Biochemist: A phenylalanine in one of the target's loops has a cluster of hydrophobic binder side chains gathered around it. The target is an SgcJ/EcaC family oxidoreductase from a Chlamydiia bacterium, possibly just one domain of it.

Its sequence is: MTKYVRYFVFTFFCFTAADVFALDDEDIMSINQVVAGYVDAWNNYHGEGFSKDFTDDAEFINIFGMVFSGKESIEKRHILIHQTILKDSIFEVLEMNIREAAPGVAVALVHWRVDGFQKPGNNNVKETIYGVFSHTFIKNQGKWEIAHTQNTLKRS

The starting design, an 89-residue minibinder, is: MSEAERARRRRERAGRLINDLGDANFENELMLVIWEGVDNADDPDVEATIRRRVRDVARSFGFSDEDAADIAELAVDMYRILRRVFGRR

Structure prediction before any mutation:
């Protein structure tokens, strides 16, 4: 009994280590679909639906360090910016890196470009800005959702 | 409560005040003040100017003096971030 238990524990370590280091194709597709969803909300729906695949208690930290808690607050903020400095802007994903940090927990870096950032006080001036979302994803019943986001503005 | 924790709570509260108001005209006026600050970043009084103008804007939208002050401090933080990205050296 004891000898067989030790053997199975060793084998279990190898199997579980492989699972921790690798997201399967379905996981990657699900995470990509979440990102594509909020890009679509940005580009085609004026921010409506941006928070669709966030958890109910998600937090979002914007480029100014403002913290928005919950799906409703996150979506309201994104709708508002599409009425103001980001009206008619286009969000583009430049690169995305995904890794599993623990079973059912992934970290994604989404390097983005936004064309059409409006500088108030000069109606004809639009800027391109660059940044990165750092997302913490959690898997709930086979679905990946965003639990936390830090948005960091880059110097161009 | 530490100074750092107090400052963090003020920033969080100011962000909630702005988001709860949800007024595009207020957001545009706020961003105008901040962006004009970035354009005048060499002025040694620029942050004081931002605080004064943001307090005035916030009060004109019905915020109390205390809330307007919290919003003005957040506006200075926003200015410093935008200055780093868009300011000339």
């Amino acid at each position: 009994m004891t000898k067989y238990v030790r053997y199975f524990v060793f084998t279990f370590f190898c199997f579980t280590a492989a699972d921790v280091f690798a997201l399967d194709d379905e996981d990657i597709m699900s995470i990509n679909q979440v990102v594509a969803g909020y890009v679509d909300a940005w580009n085609n729906y004026h921010g409506e639906g941006f928070s669709k695949d966030f958890t109910d208690d998600a937090e979002f930290i914007n480029i100014f360090g403002m913290v928005f808690s919950g799906k409703e607050s996150i979506e309201k903020r994104h709708i508002l910016i599409h009425q103001t400095i980001l009206k008619d802007s286009i969000f583009e994903v430049l690169e995305m890196n995904i890794r599993e940090a623990a079973p059912g927990v992934a970290v994604a870096l989404v390097h983005w470009r936004v064309d059409g950032f409006q500088k108030p006080g000069n109606n004809n001036v639009k800027e391109t800005i660059y940044g990165v979302f750092s997302h913490t994803f959690i898997k709930n019943q086979g679905k990946w959702e965003i639990a936390h986001t830090q948005n960091t503005l880059k110097r161009s | 409560m530490s100074e750092a924790e107090r400052a963090r709570r003020r920033r969080e509260r100011a962000g909630r005040l702005i988001n709860d108001l949800g007024d595009a005209n207020f957001e545009n006026e706020l961003m105008l003040v901040i962006w004009e600050g970035v354009d005048n970043a060499d002025d040694p009084d620029v942050e004081a100017t931002i605080r004064r103008r943001v307090r005035d804007v916030a009060r004109s939208f019905g915020f109390s003096d205390e809330d307007a002050a919290d919003i003005a401090e957040l506006a200075v933080d926003m200015y410093r971030i935008l200055r780093r990205v868009f300011g000339r050296r």

How do they fit together?

Structural biologist: Every structure and binding outcome here is a prediction from computed models, with nothing measured. Your phenylalanine is the target's Phe64, covered by Met78, Ile81 and Leu82 from the binder's fourth helix. The binder's first helix lies by the target's Ser73, Lys76 and Arg77, and its second runs from Arg77 across to Phe117 and Pro120. Each mutant is made from the best design so far, the incumbent, and compared with it.

Biochemist: Tell me if Leu74Gln in the binder compromises binding.

Structural biologist: No, predicted binding is intact. Leu74, in the fourth helix, rests against the target's Met66. Glutamine keeps that contact, and the binder's Ile18 joins in, so this spot seems to tolerate a polar group. With no clear gain, the starting design remains the incumbent.

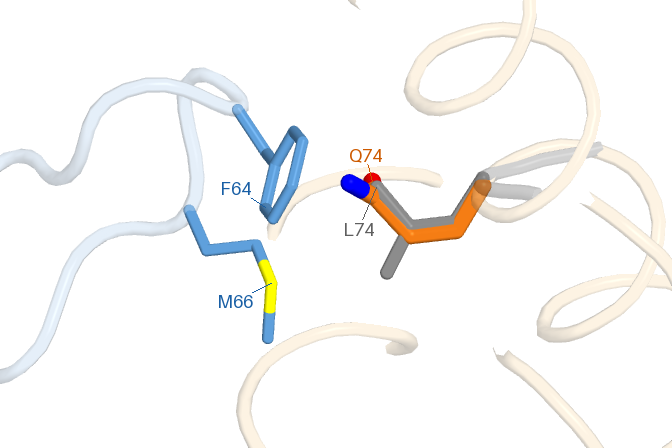
Leu74Gln beside the target's Phe64 and Met66, with the old side chain gray, the new one orange and target residues blue. These views use one predicted model apiece and draw its polar contacts as dashes; the text goes by what most predictions agree on, which may be fewer bonds.

Biochemist: Does Met78Asn weaken binding?

Structural biologist: Yes, in the prediction it does. Both side chains touch the target's Phe64, but asparagine is shorter and polar, and probably covers an aromatic ring less well than methionine. Met78 stays.

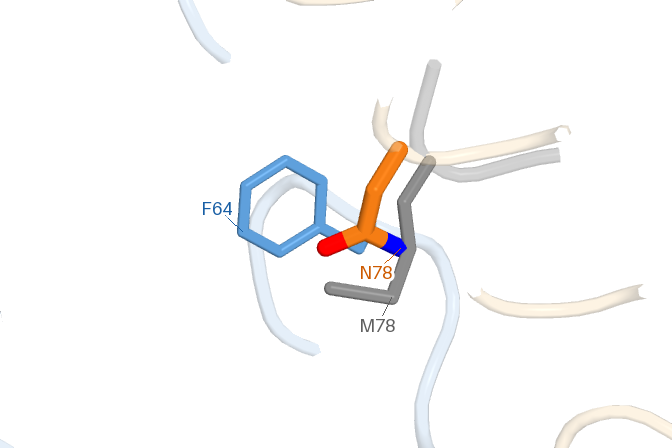
Met78Asn next to the target's Phe64.

Biochemist: Does the Met31Val mutant outperform the incumbent at binding?

Structural biologist: No, it is predicted to underperform. Met31, in the second helix, lies against the target's Ile85 and Pro120. Valine meets the same partners, so the contacts alone don't explain the drop. Its short, branched side chain may fill the space poorly, and it is less suited to a helix.

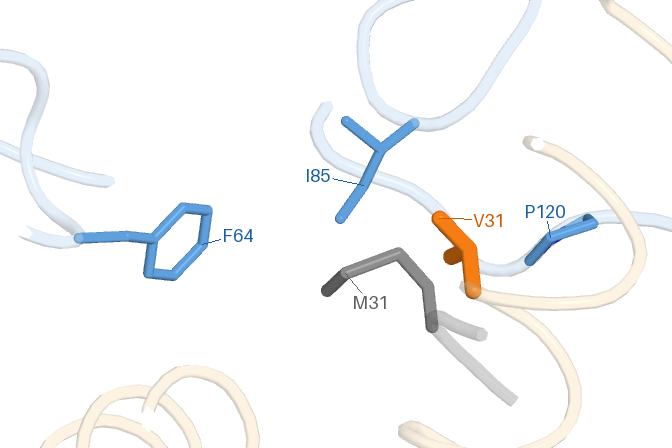
Met31Val with the target's Phe64, Ile85 and Pro120.

Biochemist: Does Glu27Leu reduce the binder's affinity for the target?

Structural biologist: Yes, the expected affinity falls. Glu27, also in the second helix, forms a salt bridge with the target's Arg77 and leans on Leu80. Leucine keeps Leu80 and adds Thr84, but cannot pair with arginine. The extra packing apparently doesn't repay the lost salt bridge.

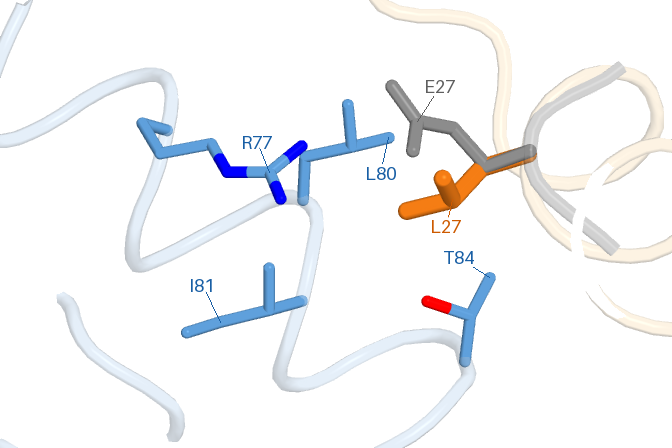
Glu27Leu among the target's Arg77, Leu80, Ile81 and Thr84.

Biochemist: After Asp20Glu, does the binder attach better than before?

Structural biologist: No, it is modelled to attach about as before. This first-helix residue hydrogen-bonds to the target's Lys76 through its backbone, which glutamate does equally well. That is probably why the longer side chain matters little, and Asp20 is retained.

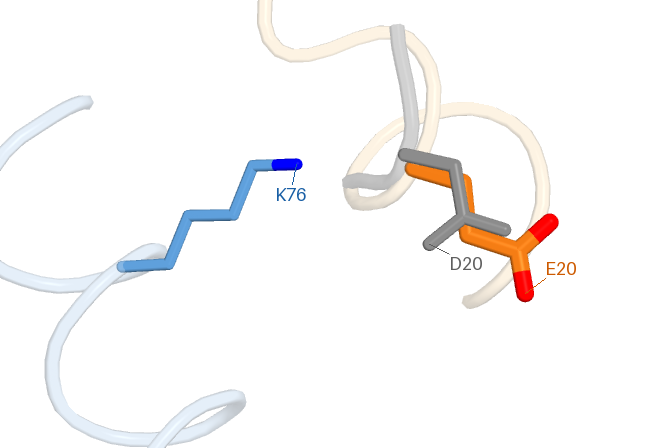
Asp20Glu beside the target's Lys76.

Biochemist: Tell me whether Asp23Lys compromises binding.

Structural biologist: Yes, computed binding suffers. Asp23, in the loop after the first helix, only grazes the target's Leu80, and lysine has no persistent contact. So small a difference hardly accounts for the result. The positive charge may be unwelcome near the target helix bearing Lys76 and Arg77, but that is conjecture.

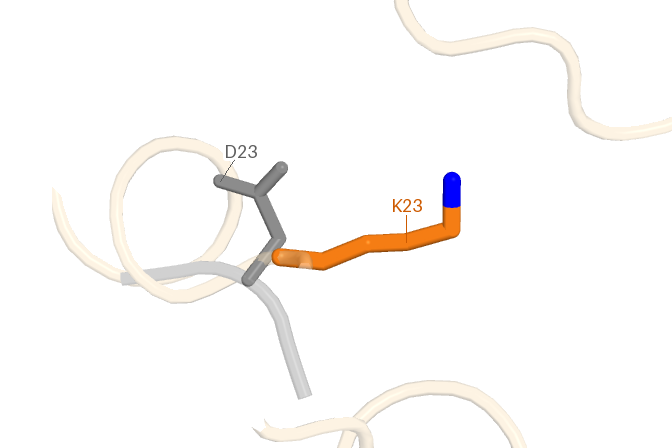
Asp23Lys, with no target residue near enough to be drawn.

Biochemist: Does Phe86Asn weaken binding?

Structural biologist: Yes, and the predicted loss is large. Phe86, in the fourth helix, nestles against the target's Phe117 and Ile129. Asparagine gives up both and merely brushes Glu127, while the binder's distant Asn19 loses its packing against Arg77. The ring looks like a hydrophobic anchor that a small amide cannot replace.

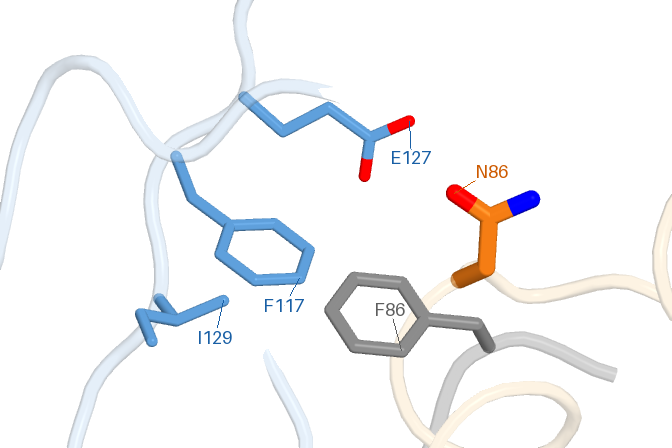
Phe86Asn with the target's Phe117, Glu127 and Ile129.

Biochemist: Does the Val85Tyr mutant outperform the incumbent?

Structural biologist: Yes, it is predicted to bind better. In the same helix, Val85 reaches only the target's Leu153. Tyrosine keeps that and extends to Ile129, Lys154 and Arg155. It also hydrogen-bonds to the target backbone at Tyr130 and Lys154, and its own backbone bonds to Arg155. A large ring with a polar tip seems to suit a surface offering both nonpolar side chains and accessible backbone. This mutant becomes the incumbent.

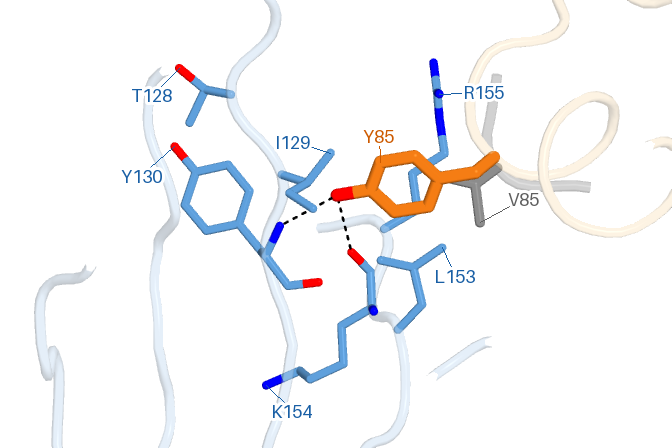
Val85Tyr among the target's Thr128, Ile129, Tyr130, Leu153, Lys154 and Arg155.

Biochemist: With Tyr85 in place, does Phe86Gln reduce affinity?

Structural biologist: Yes, predicted affinity drops sharply. In the incumbent, Phe86 touches the target's Phe117, Glu127 and Ile129, whereas glutamine just skims Glu127. The binder's Tyr85 also loses its hydrogen bonds to the Tyr130 and Lys154 backbone, and Trp35 loses the target's Pro120. I infer that the phenylalanine helps seat its neighbors, and neither amide can do that job.

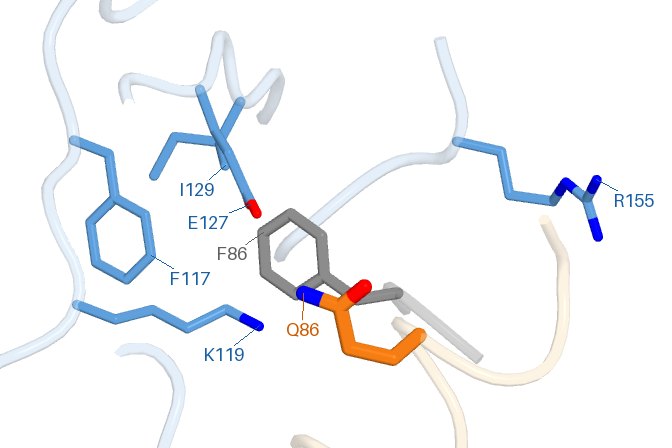
Phe86Gln with the target's Phe117, Lys119, Glu127, Ile129 and Arg155.

Biochemist: Does the binder attach better after Gly22Tyr?

Structural biologist: No, about as before, by the prediction. Gly22, in the loop after the first helix, scarcely meets the target's Lys76 and Leu80. Tyrosine lies against both and hydrogen-bonds to the Lys76 backbone. However, the binder's Asn19 loses hydrogen bonds to Ser73 and Lys76 and its packing against Arg77. Gains and losses appear to cancel, and the incumbent stands.

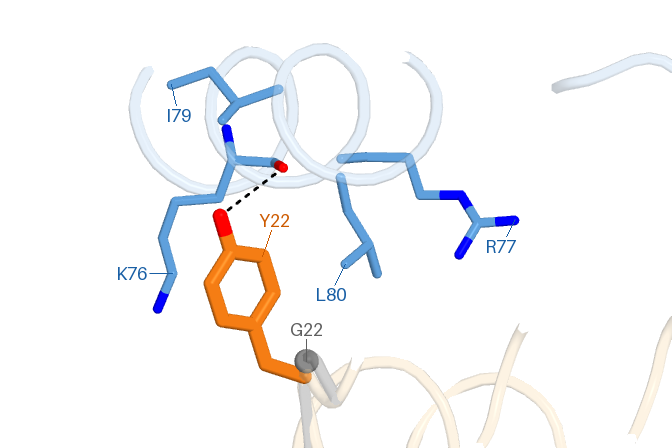
Gly22Tyr beside the target's Lys76, Arg77, Ile79 and Leu80.

Biochemist: Tell me if Met78Phe compromises binding.

Structural biologist: Yes, modelled binding is weaker. Phenylalanine keeps methionine's contact with the target's Phe64 and adds Met66, so no lost partner explains it. Together with the asparagine mutant, this suggests that shape matters as well as hydrophobicity: a flexible chain may settle against Phe64 more easily than a rigid ring.

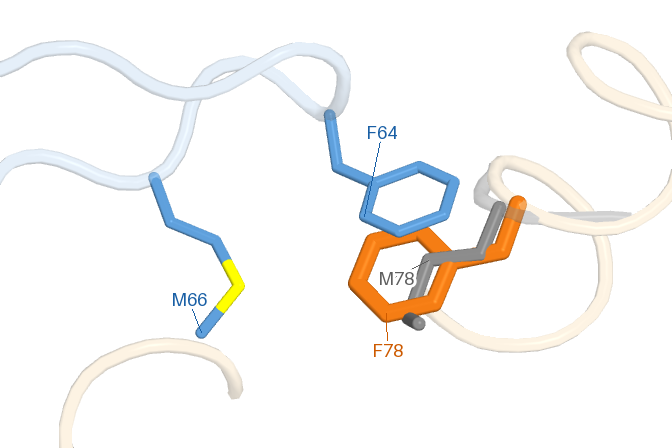
Met78Phe next to the target's Phe64 and Met66.

Biochemist: Does Asn19Glu weaken binding?

Structural biologist: Yes, it is expected to. Asn19, in the first helix, sits against the target's Phe68 and Arg77, hydrogen-bonds to Ser73, and bonds to Lys76 through its backbone. Glutamate keeps only Phe68 and Ser73, and the binder's Asp20 loses its backbone bond to Lys76 too. Despite the positive charges nearby, the compact neutral amide seems to fit better.

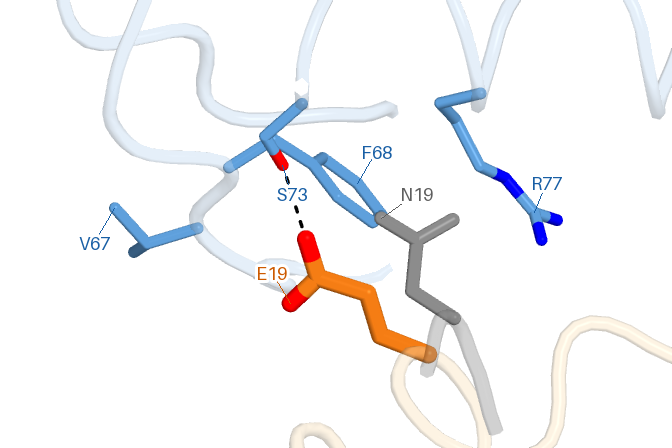
Asn19Glu with the target's Val67, Phe68, Ser73 and Arg77.

Biochemist: Does the Trp35Phe mutant outperform the incumbent?

Structural biologist: No, they are predicted to perform alike. Trp35, in the second helix, contacts the target's Phe117, Lys119 and Pro120, and phenylalanine reaches them all. The smaller ring appears sufficient but offers no advantage, so Trp35 stays.

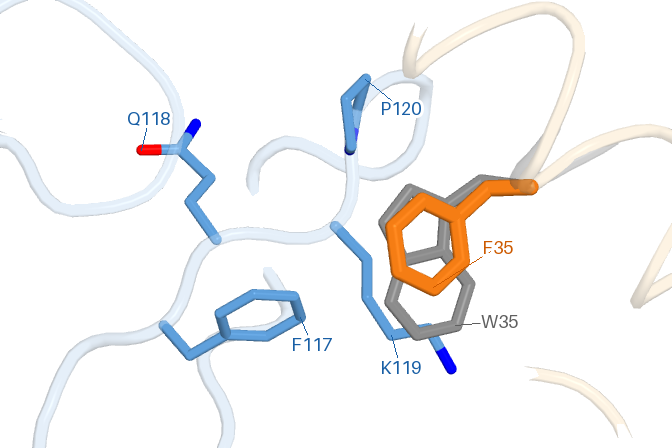
Trp35Phe against the target's Phe117, Gln118, Lys119 and Pro120.

Biochemist: Does Glu27Arg reduce affinity?

Structural biologist: Yes, the prediction is far worse. The mutant cannot be placed on the target with confidence, so I can't describe its contacts. It removes the salt bridge to the target's Arg77 and would put a like charge in its place. Repulsion would plausibly explain why this costs more than neutral leucine does.

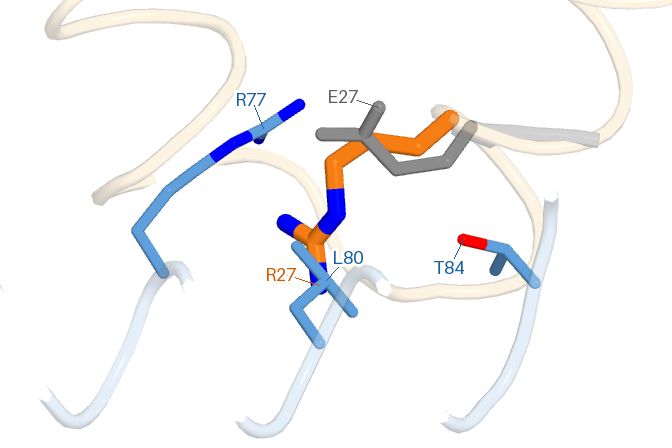
Glu27Arg laid onto the earlier design's pose, with the target's Arg77, Leu80 and Thr84.

Biochemist: After Glu12Gln, does the binder attach better?

Structural biologist: Yes, it is computed to attach better. Glu12, in the first helix, has no lasting target contact, and glutamine only lightly touches the target's Val67. Further along, the binder's Asn19 gains a hydrogen bond to Arg77. Removing the charge may let the helix settle differently, though the contacts explain this only in part. This mutant, which also carries Tyr85, is now the incumbent.

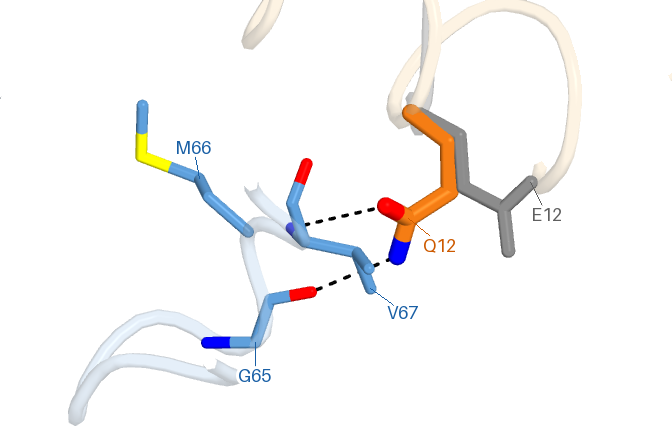
Glu12Gln near the target's Gly65, Met66 and Val67.

Biochemist: Tell me whether Met31Leu compromises binding.

Structural biologist: No, predicted binding holds about level. Leucine keeps the target's Ile85 but lets go of Pro120. Valine keeps both and fares worse, so merely touching Pro120 doesn't seem decisive. Leucine's greater bulk or its comfort in a helix may matter more. Met31 is retained.

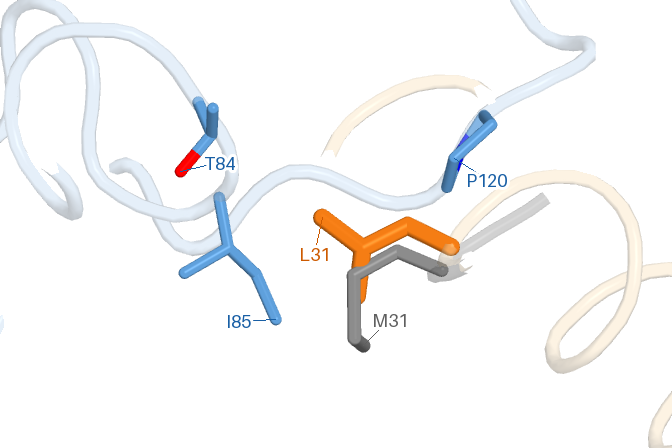
Met31Leu with the target's Thr84, Ile85 and Pro120.

Biochemist: Does Met78Glu weaken binding?

Structural biologist: Yes, predicted binding is much weaker. Glutamate still touches the target's Phe64, but holding a carboxylate against a nonpolar ring probably means shedding water without compensation. Other binder residues suffer too: Asn19 loses its hydrogen bond to Arg77, Leu82 loses Phe117, and Tyr85 loses Ile129. The incumbent is unchanged.

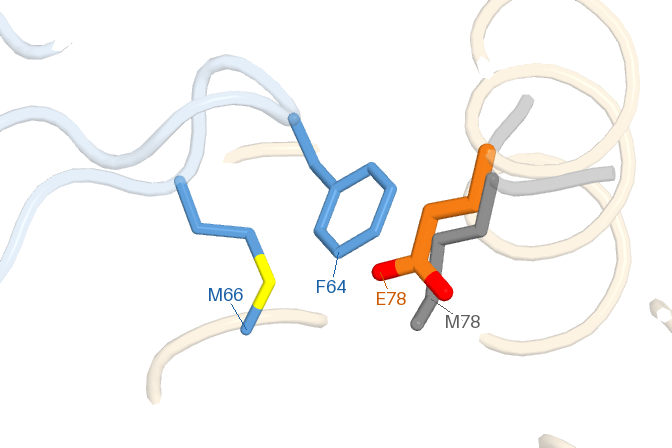
Met78Glu beside the target's Phe64 and Met66.

Biochemist: Which design is best overall?

Structural biologist: The one carrying Glu12Gln+Val85Tyr. It is predicted to bind far better than the starting design, and its interface is modelled with confidence.

Its sequence is: MSEAERARRRRQRAGRLINDLGDANFENELMLVIWEGVDNADDPDVEATIRRRVRDVARSFGFSDEDAADIAELAVDMYRILRRYFGRR

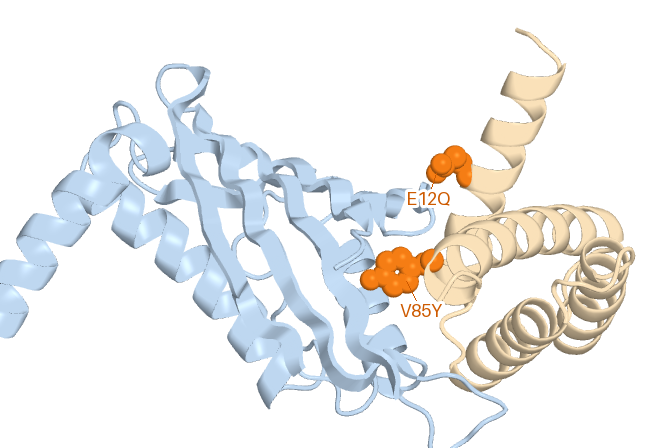
The whole final complex, with the target pale blue, the binder pale orange and the side chains that differ from the start as orange spheres.

Biochemist: What does this target want from a binder?

Structural biologist: The predictions favor a hydrophobic fourth helix. Binder position 86 wants a ring like phenylalanine against the target's Phe117 and Ile129. Position 85 does better with tyrosine, which adds packing and reaches the target backbone at Tyr130 and Lys154. Against the target's Phe64, position 78 prefers flexible methionine to every replacement tried.

Around the target's Arg77, they favor precise polar partners: glutamate at binder position 27 for the salt bridge, and asparagine at 19 for hydrogen bonds. Neutral glutamine is preferred to glutamate at 12. There is more latitude at 31, which takes methionine or leucine, and at 35, which takes tryptophan or phenylalanine. The substitutions tried at 20, 22 and 74 make little difference.

The things to avoid, on these predictions, are positive charge at 23 or 27, leucine in place of the salt bridge, glutamate at 19, valine at 31, a rigid ring at 78, and polar side chains at 78 or 86.